Our target is the heme-degrading monooxygenase of Halalkalibacterium halodurans: MVIVTNTSKITKGNGEKLIERFNKVGKVEFMEGFLGLEVLLTENTKDFDEVTVVTRWNTKDDFKNWTKSSAFRDAHSKREVPEYILENKISFYEVKVVRGPLTAAEAGNDSQAQAQ

We start from this antibody Fv, its heavy chain (HC) and light chain (LC) each numbered sequentially: VH: EVQLLESGGGLVQPGGSLRLSCAASGFDFDLRAMSWVRQAPGKGLEWVSSIDNFFLWLYYADSVKGRFTISRDNSKNTLYLQMNSLRAEDTAVYYCARFMQIYDSSDGGMDVWGQGTTVTVSS VL: QAVLTQPASLSASPGASASLTCTLRSGINVGGYYIYWYQQKPGSPPQYLLRYKSDSDKQQGSGVPSRFSGSKDASANAGILLISGLQSEDEADYYCMIKHINTWVFGGGTKLTVL

The predicted pose of the binder on its target:
Amino acid sequence: MVIVTNTSKITKGNGEKLIERFNKVGKVEFMEGFLGLEVLLTENTKDFDEVTVVTRWNTKDDFKNWTKSSAFRDAHSKREVPEYILENKISFYEVKVVRGPLTAAEAGNDSQAQAQ
Amino acid sequence: EVQLLESGGGLVQPGGSLRLSCAASGFDFDLRAMSWVRQAPGKGLEWVSSIDNFFLWLYYADSVKGRFTISRDNSKNTLYLQMNSLRAEDTAVYYCARFMQIYDSSDGGMDVWGQGTTVTVSS
Amino acid sequence: QAVLTQPASLSASPGASASLTCTLRSGINVGGYYIYWYQQKPGSPPQYLLRYKSDSDKQQGSGVPSRFSGSKDASANAGILLISGLQSEDEADYYCMIKHINTWVFGGGTKLTVL
């Protein structure tokens, strides 16, 4: 599993303008290997807003197939950077460890030692 | 090897149009922002346009806004520059350039350049 | 007022050092920027040399000799490219560049002559 993020530094008070672009279901939800999208607003920034778009994919190739698709190209082909965007940073993460919630019944059925 | 190969330059009259292409190989094109930089004869380097690889944000120098359009096709590993309403001052060698790594909090620098393609705007 | 200012030319002797400056205009503080440096020889595309923000945040380009180094002069509001042990092949045009907001800005370039 991989996570691809785009963190945008935005003029103070304008973070909602980027967030609003993600309120609608897009074509990405139908891509093979897409696992989800979250949009994060960083709390307690002083002189700017910060918004991170997080996407999760089964594999890095699934993400790359998205960026090669006509849907991706058509959706993004005319997007001059808004004046409220100050900086963008894209980051790639390989997910190494995943720990999910358990119930007492699920923990009792698993004879493995519980991790902290 | 990492390579960038520009094409589509030529001689054109003022008010004309050209489309430049940049074929990329030897790296993950999808994972890199890309740029066009030009150099007029006997002059310095001038940034023209850039495109990122996630939102596909388009960046333009003021001198080309409304006349030039940058685009990319990740399925073809190709960067494009559509140049319309060409002027004499657009005469230059046009370089395709790749931005550095994206994981290091900065995508501001260009580490690989093509050989360039020459655009001449003359009547 | 130009965002980045470089002297048009500089001469130095083989084996000496050359210090190439890239001055940011008033209102833009050099401390907050990566300064990127490029070398260009006649008839060739630019080549990336190095970037410098601080001694703990810098990068040498692949295959670039260690005699090329970056620094800053905060009192002059300038980035500096130092070339030590000058060789005849170091004769070239040198450009600095910064990313400023949503633009990429080059200096006017310095022609280094090695005599």

Every structure and outcome here is a computed prediction, and none is a laboratory measurement.

The HC Asp30Phe variant shows slightly better predicted binding than the start. In CDR-H1, the aspartate makes a hydrogen bond to target Thr67 and a salt bridge to target Lys68. Phenylalanine gives up both and lies against the target's helix at Phe63, Lys64 and Thr67, while HC Asp28 loses its salt bridge to target Lys64. Covering this surface seems to just outweigh the polar losses, and we carry the mutation forward.

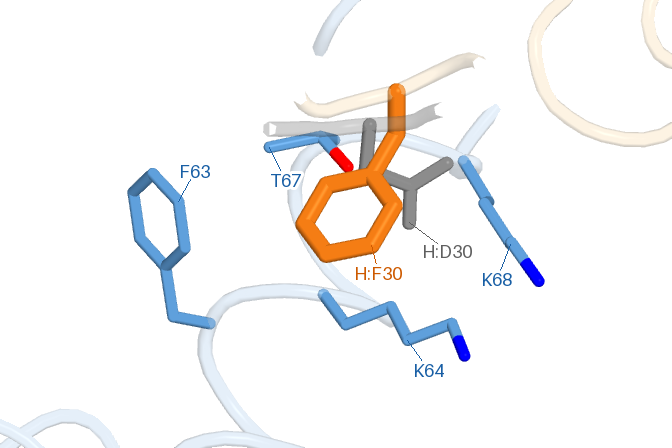
HC Asp30Phe, with the old side chain in gray, the new one in orange, and target Phe63, Lys64, Thr67 and Lys68 in blue. In every panel, a dashed line is a polar contact in that particular model; only those that persist from model to model count as bonds in the text.

Engineered into the best design so far, HC Phe55Ala is predicted to loosen binding. This CDR-H2 ring nestles among target Asn6, Phe22 and Val53, whereas alanine only grazes its neighbors. A lone methyl group probably leaves a largely hydrophobic space unfilled, so we keep the phenylalanine.

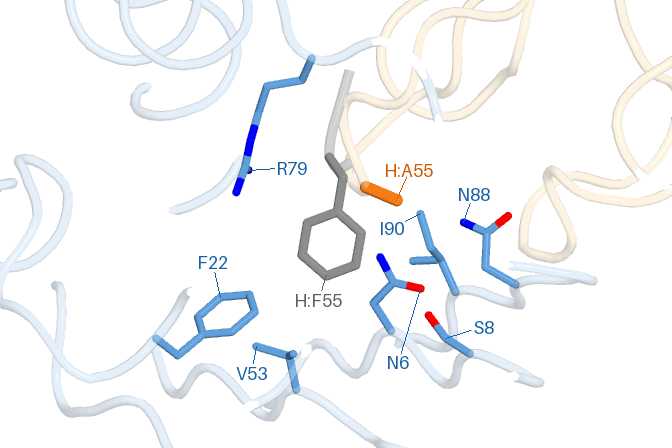
HC Phe55Ala among target residues including Asn6, Phe22 and Val53.

Modelled affinity after HC Phe30His and HC Leu58Thr together stands slightly above that of the best design so far. Histidine touches the same target residues as phenylalanine did. In CDR-H2, position 58 keeps its main-chain hydrogen bonds to target Arg79 and Val81, but trades leucine's contact with target Lys78 and Arg79 for hydrogen bonds to the backbone of Arg79 and Glu80. This variant alone cannot tell us which mutation helps. Both go forward.

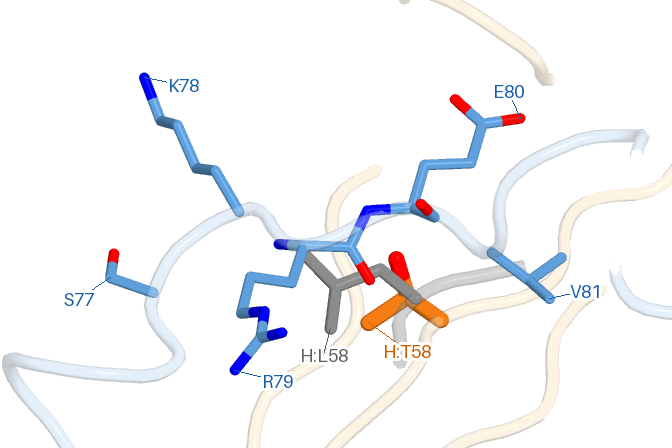
HC Leu58Thr beside the target stretch from Ser77 to Val81.

The HC His30Phe variant shows essentially unchanged predicted binding. Phenylalanine still meets target Phe63 and Lys64, though it misses Thr67. Either ring seems to serve in this background, which suggests that the preceding small gain owes more to HC Thr58. Histidine stays.

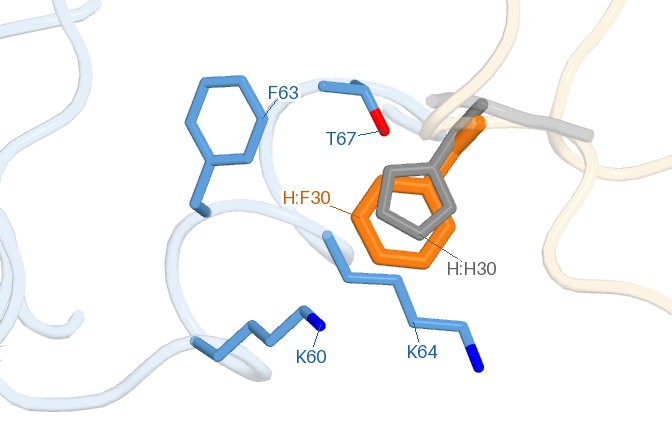
HC His30Phe with target Lys60, Phe63, Lys64 and Thr67.

Introducing HC Ser106Leu into the best design so far loosens computed binding. This CDR-H3 serine sits against target Glu87, while leucine only brushes target Asn88. Nearby, HC Asp104 loses contact with target Lys89, although HC Tyr103 and Ser105 gain hydrogen bonds. A bulky hydrophobic group may be a poor match for this polar stretch of strand, and we retain serine.

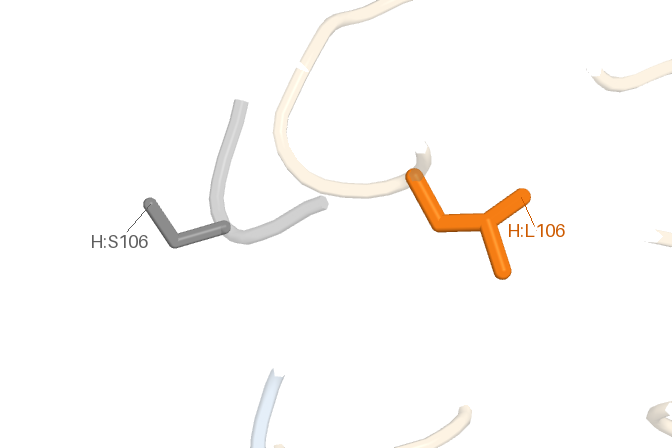
HC Ser106Leu, with the old binder laid onto the new pose and no target residue near enough to draw.

Predicted affinity after HC Leu56Met and HC Trp57Glu falls far below that of the best design so far. The leucine rests on target Phe72 and His76, and the tryptophan spans target Arg21, Arg79, Val81 and Pro82. With both replaced, the antibody cannot be placed reliably, so we have no new contacts to interpret. Putting a charge where a broad ring was could be costly, but the pair does not separate the effects. We take neither.

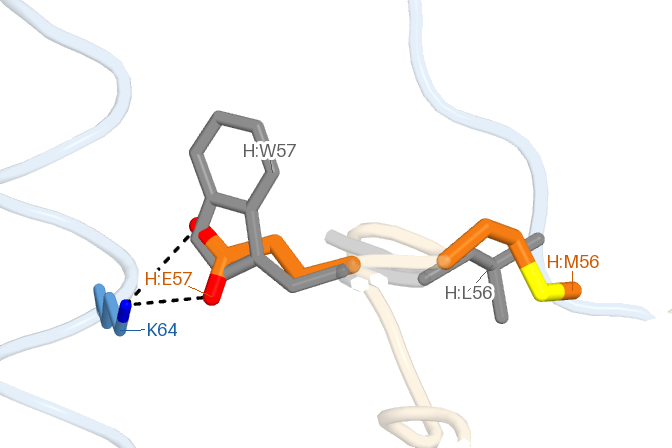
HC Leu56Met and Trp57Glu, with the old binder laid onto the new pose and target Lys64 drawn.

The single HC Trp57Met variant shows far poorer predicted binding. Again there is no trustworthy pose, even with HC Leu56 intact. Methionine is hydrophobic, so that property alone appears insufficient. The target loop around Arg79, Val81 and Pro82 probably needs the wide, flat face of tryptophan, which we keep.

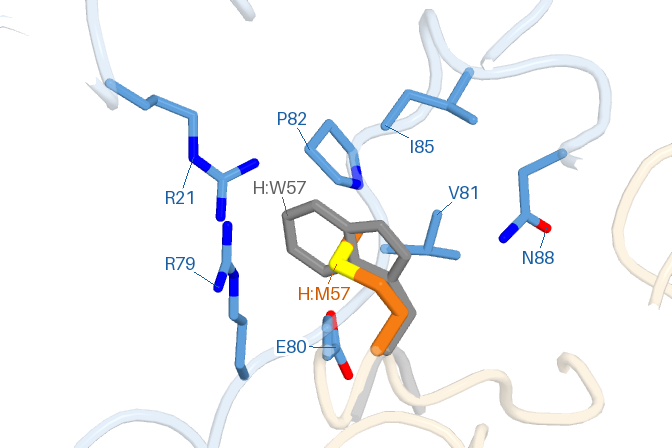
HC Trp57Met with target residues including Arg21, Arg79, Val81 and Pro82.

Built into the best design so far, HC Phe54Leu is expected to weaken binding. The phenylalanine lies across the target's strands, touching Val4, Thr5, Asn6, Val53 and Ile90. Leucine holds on to part of that surface and reaches target Phe63, but lets go of Thr5 and Val53. A smaller, branched side chain seems to fit this patch less well, and the ring remains.

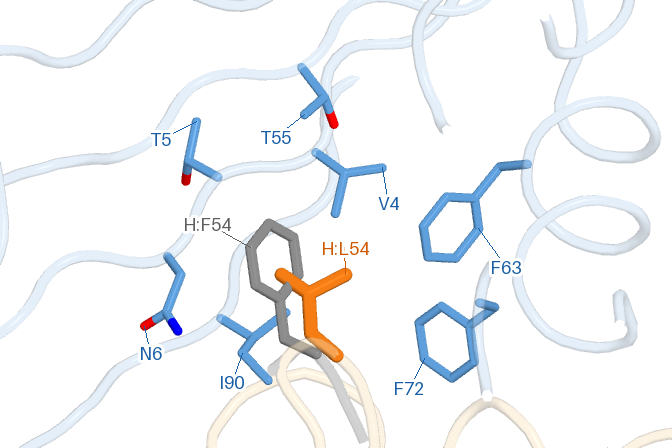
HC Phe54Leu with target residues including Val4, Thr5, Asn6, Phe63 and Ile90.

Computed affinity after LC Asn102Leu stands below that of the best design so far. This CDR-L3 asparagine touches target Val81 and forms a hydrogen bond to the backbone of target Ile85. Leucine preserves the first contact, but its side chain cannot make the bond. That is a plausible reason for the loss, and we stay with asparagine.

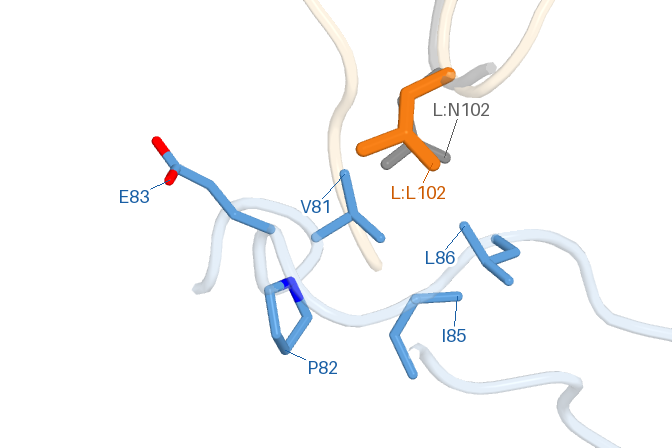
LC Asn102Leu near target Val81, Pro82, Glu83, Ile85 and Leu86.

The HC Phe55Leu variant shows poorer modelled binding. Leucine still meets target Asn6, and its backbone gains a hydrogen bond to target Arg79, but the contacts with target Phe22 and Val53 disappear. Taken with the alanine result, this suggests that the site needs the reach of an aromatic ring. We leave it as it was.

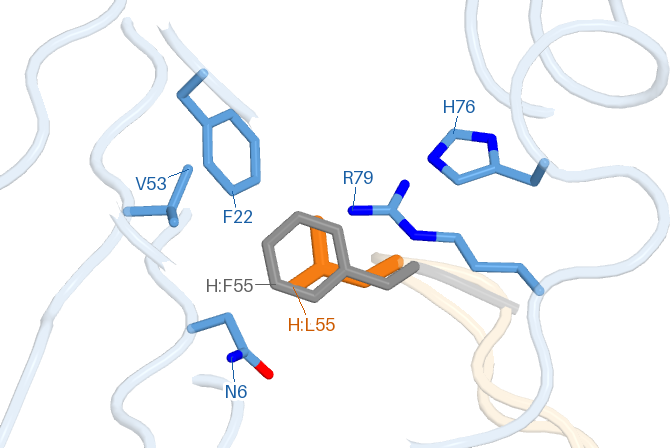
HC Phe55Leu with target Asn6, Phe22, Val53, His76 and Arg79.

Engineered into the best design so far, HC Tyr103Lys tightens predicted binding. Its own contacts do not explain why: tyrosine only skims target Lys89 and Ile90, and lysine only skims Lys89. Elsewhere in CDR-H3, HC Ser106 gains a hydrogen bond to the backbone of target Ile90, and HC Asp104 loses contact with target Lys89. The loop may be settling more favorably. We carry the lysine forward.

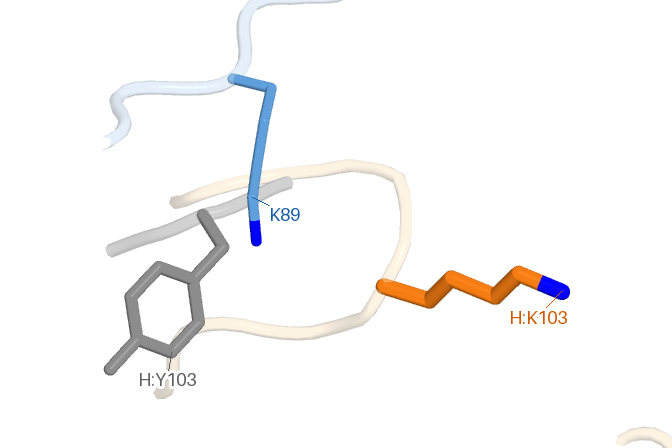
HC Tyr103Lys near target Lys89, with the old binder laid onto the new pose.

Predicted affinity after HC His30Phe, now alongside HC Lys103, stands below that of the best design so far. Phenylalanine exchanges target Thr67 for Lys60. Farther off, the salt bridge from HC Asp73 to target Arg73 goes, as do the hydrogen bonds from HC Thr58 to target Glu80 and from HC Ser106 to target Ile90. The same mutation was neutral earlier, so its effect may depend on the rest of the interface. We keep histidine.

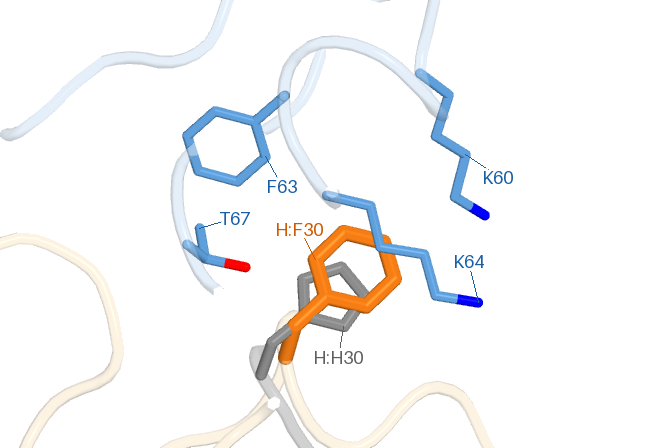
HC His30Phe beside target Lys60, Phe63, Lys64 and Thr67.

The HC Thr58Leu variant shows what is probably poorer predicted binding. The main-chain pairing with target Arg79 and Val81 survives, and leucine again leans on target Lys78 and Arg79, but threonine's additional hydrogen bonds are gone. With some caution, this supports a hydroxyl beside the exposed backbone of the target loop. Threonine stays.

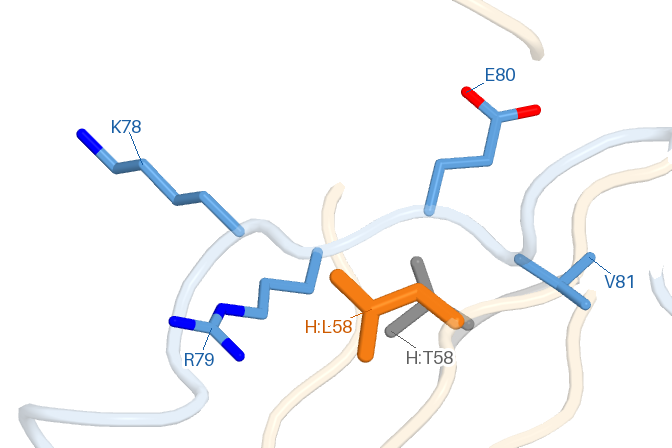
HC Thr58Leu with target Lys78, Arg79, Glu80 and Val81.

Added together to the best design so far, HC His30Asp and HC Ser105Thr probably loosen modelled binding. Aspartate recovers the hydrogen bond to target Thr67 and the salt bridge to Lys68, but leaves Phe63. In CDR-H3, threonine touches target Lys89 and gives up serine's hydrogen bond to target Glu87. Either change could be responsible, and neither is kept.

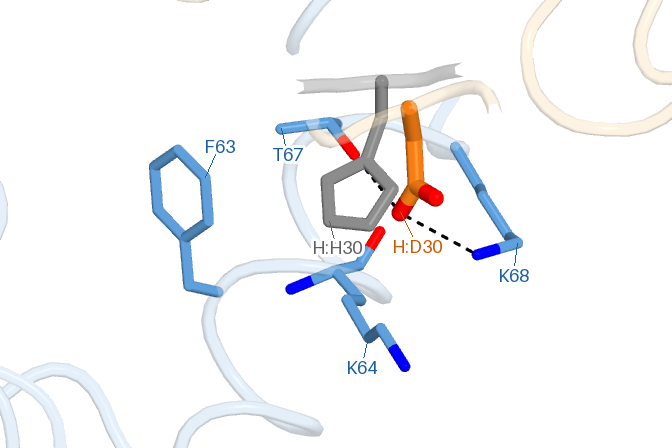
HC His30Asp with target Phe63, Lys64, Thr67 and Lys68.

Computed affinity after HC Leu56Gly lies far below that of the best design so far. Leucine covers target Phe72 and His76, while glycine makes only glancing contact with His76 and Arg79. New backbone hydrogen bonds from HC Phe54 and Phe55 to target His76 evidently do not compensate. Glycine removes hydrophobic contact and may also make this loop too flexible, so we retain leucine.

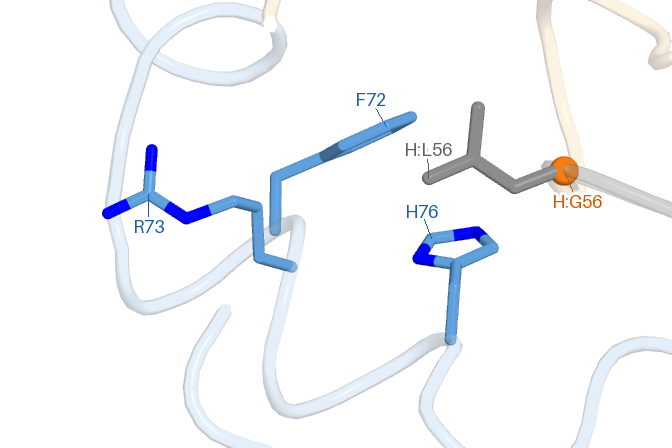
HC Leu56Gly beside target Phe72, Arg73 and His76.

The HC Asp107Met variant shows better predicted binding. This CDR-H3 aspartate puts a negative charge close to another, target Glu87. Methionine makes no lasting contact with the target, but LC Lys99 now comes against that glutamate. The likely benefit is relief from repulsion, and we have no evidence that methionine in particular is needed. The mutation goes forward.

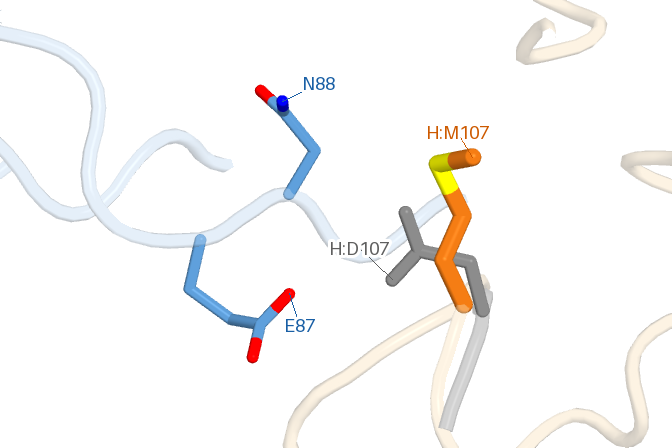
HC Asp107Met with target Glu87 and Asn88.

Placed together in the best design so far, HC Phe54Tyr and HC Phe55Leu are predicted to loosen binding. Tyrosine gains a hydrogen bond to target Thr55 and contact with Phe63, but loses Thr5 and Val53. Leucine keeps target Asn6 while losing Phe22, Val53 and His76. Since that leucine was unfavorable alone, it could account for the result, leaving the tyrosine's own effect unknown. We adopt neither.

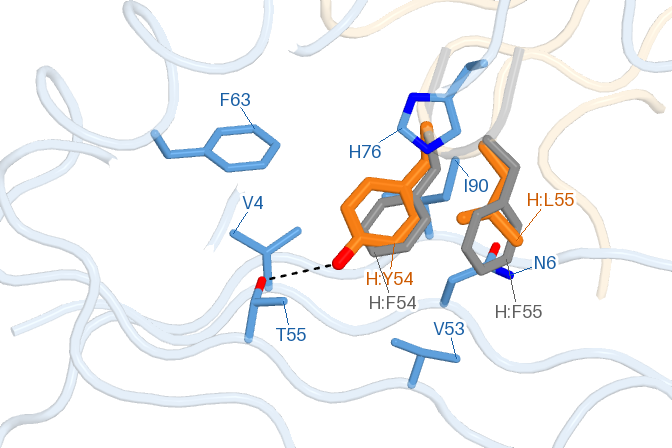
HC Phe54Tyr and Phe55Leu with target residues including Asn6, Val53, Thr55, Phe63 and His76.

Expected affinity after HC Tyr59Leu stands below that of the best design so far. Both side chains touch target Val81, so the direct contact does not explain the drop. However, HC Lys65 loses its salt bridge to target Glu80, and LC Lys99 and Asn102 lose close contact with target Glu87 and Val81, respectively. The tyrosine may help position its surroundings, and we keep it.

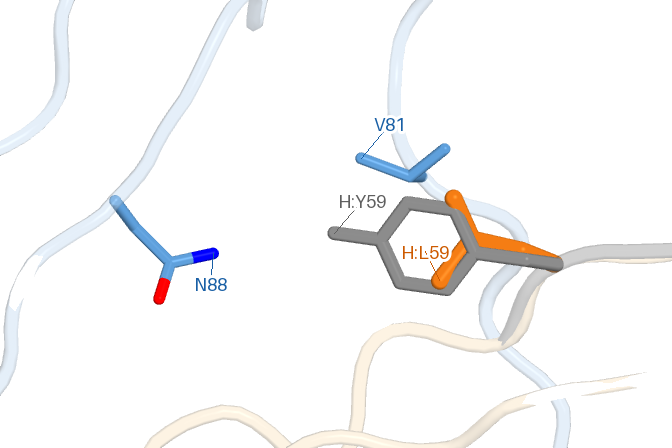
HC Tyr59Leu with target Val81 and Asn88.

The HC Phe55Tyr variant shows about the same predicted binding. Tyrosine maintains contact with target Asn6, Phe22 and His76, though not Val53. Alanine and leucine both lost target Phe22 and both fared worse, so an aromatic ring that reaches it may be what matters. With no clear gain, phenylalanine stays.

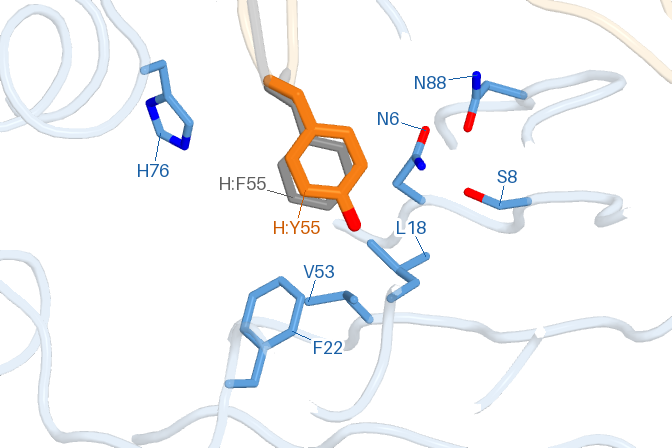
HC Phe55Tyr with target residues including Asn6, Phe22, Val53 and His76.

The best design overall carries HC Asp30His, Leu58Thr, Tyr103Lys and Asp107Met, and is predicted to bind far better than the start, with a confidently modelled interface. Here is its sequence: VH: EVQLLESGGGLVQPGGSLRLSCAASGFDFHLRAMSWVRQAPGKGLEWVSSIDNFFLWTYYADSVKGRFTISRDNSKNTLYLQMNSLRAEDTAVYYCARFMQIKDSSMGGMDVWGQGTTVTVSS VL: QAVLTQPASLSASPGASASLTCTLRSGINVGGYYIYWYQQKPGSPPQYLLRYKSDSDKQQGSGVPSRFSGSKDASANAGILLISGLQSEDEADYYCMIKHINTWVFGGGTKLTVL

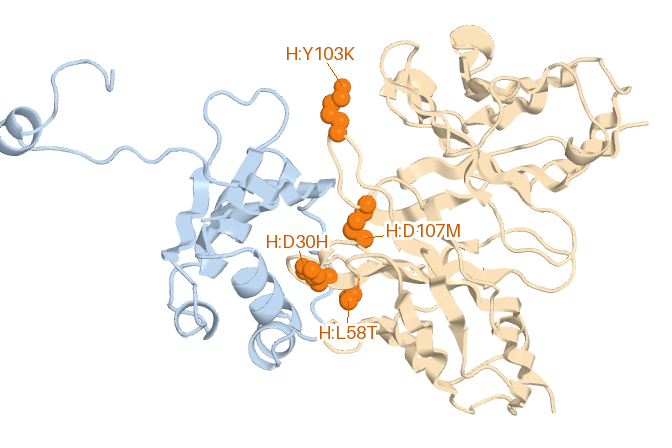
The whole final complex, with the target in pale blue, the binder in pale orange, and side chains that differ from the start as orange spheres.

So what does this target want from a binder? Above all, the predictions favor large hydrophobic side chains in CDR-H2. They favor HC Phe54 across the target's strands, phenylalanine or tyrosine at HC 55 reaching target Phe22, HC Leu56 against target Phe72 and His76, and HC Trp57 against the target loop at Arg79, Val81 and Pro82. Shrinking these residues is the main thing to avoid, with the largest predicted single losses coming from glycine at HC 56 and methionine at HC 57.

Around that core, the predictions favor small polar side chains that can bond to the target's backbone: LC Asn102, HC Ser106 and probably HC Thr58. Leucine looks like a poorer choice at each, as it does in place of HC Tyr59. At HC 30, histidine suits the target helix around Phe63 and Thr67, and phenylalanine matches it in only one of the two backgrounds tried.

In CDR-H3, the predictions prefer lysine to tyrosine at HC 103, for reasons the contacts leave open. Near target Glu87, the favored design offers a hydrogen bond from HC Ser105 and a salt bridge from LC Lys99, and avoids a negative charge at HC 107.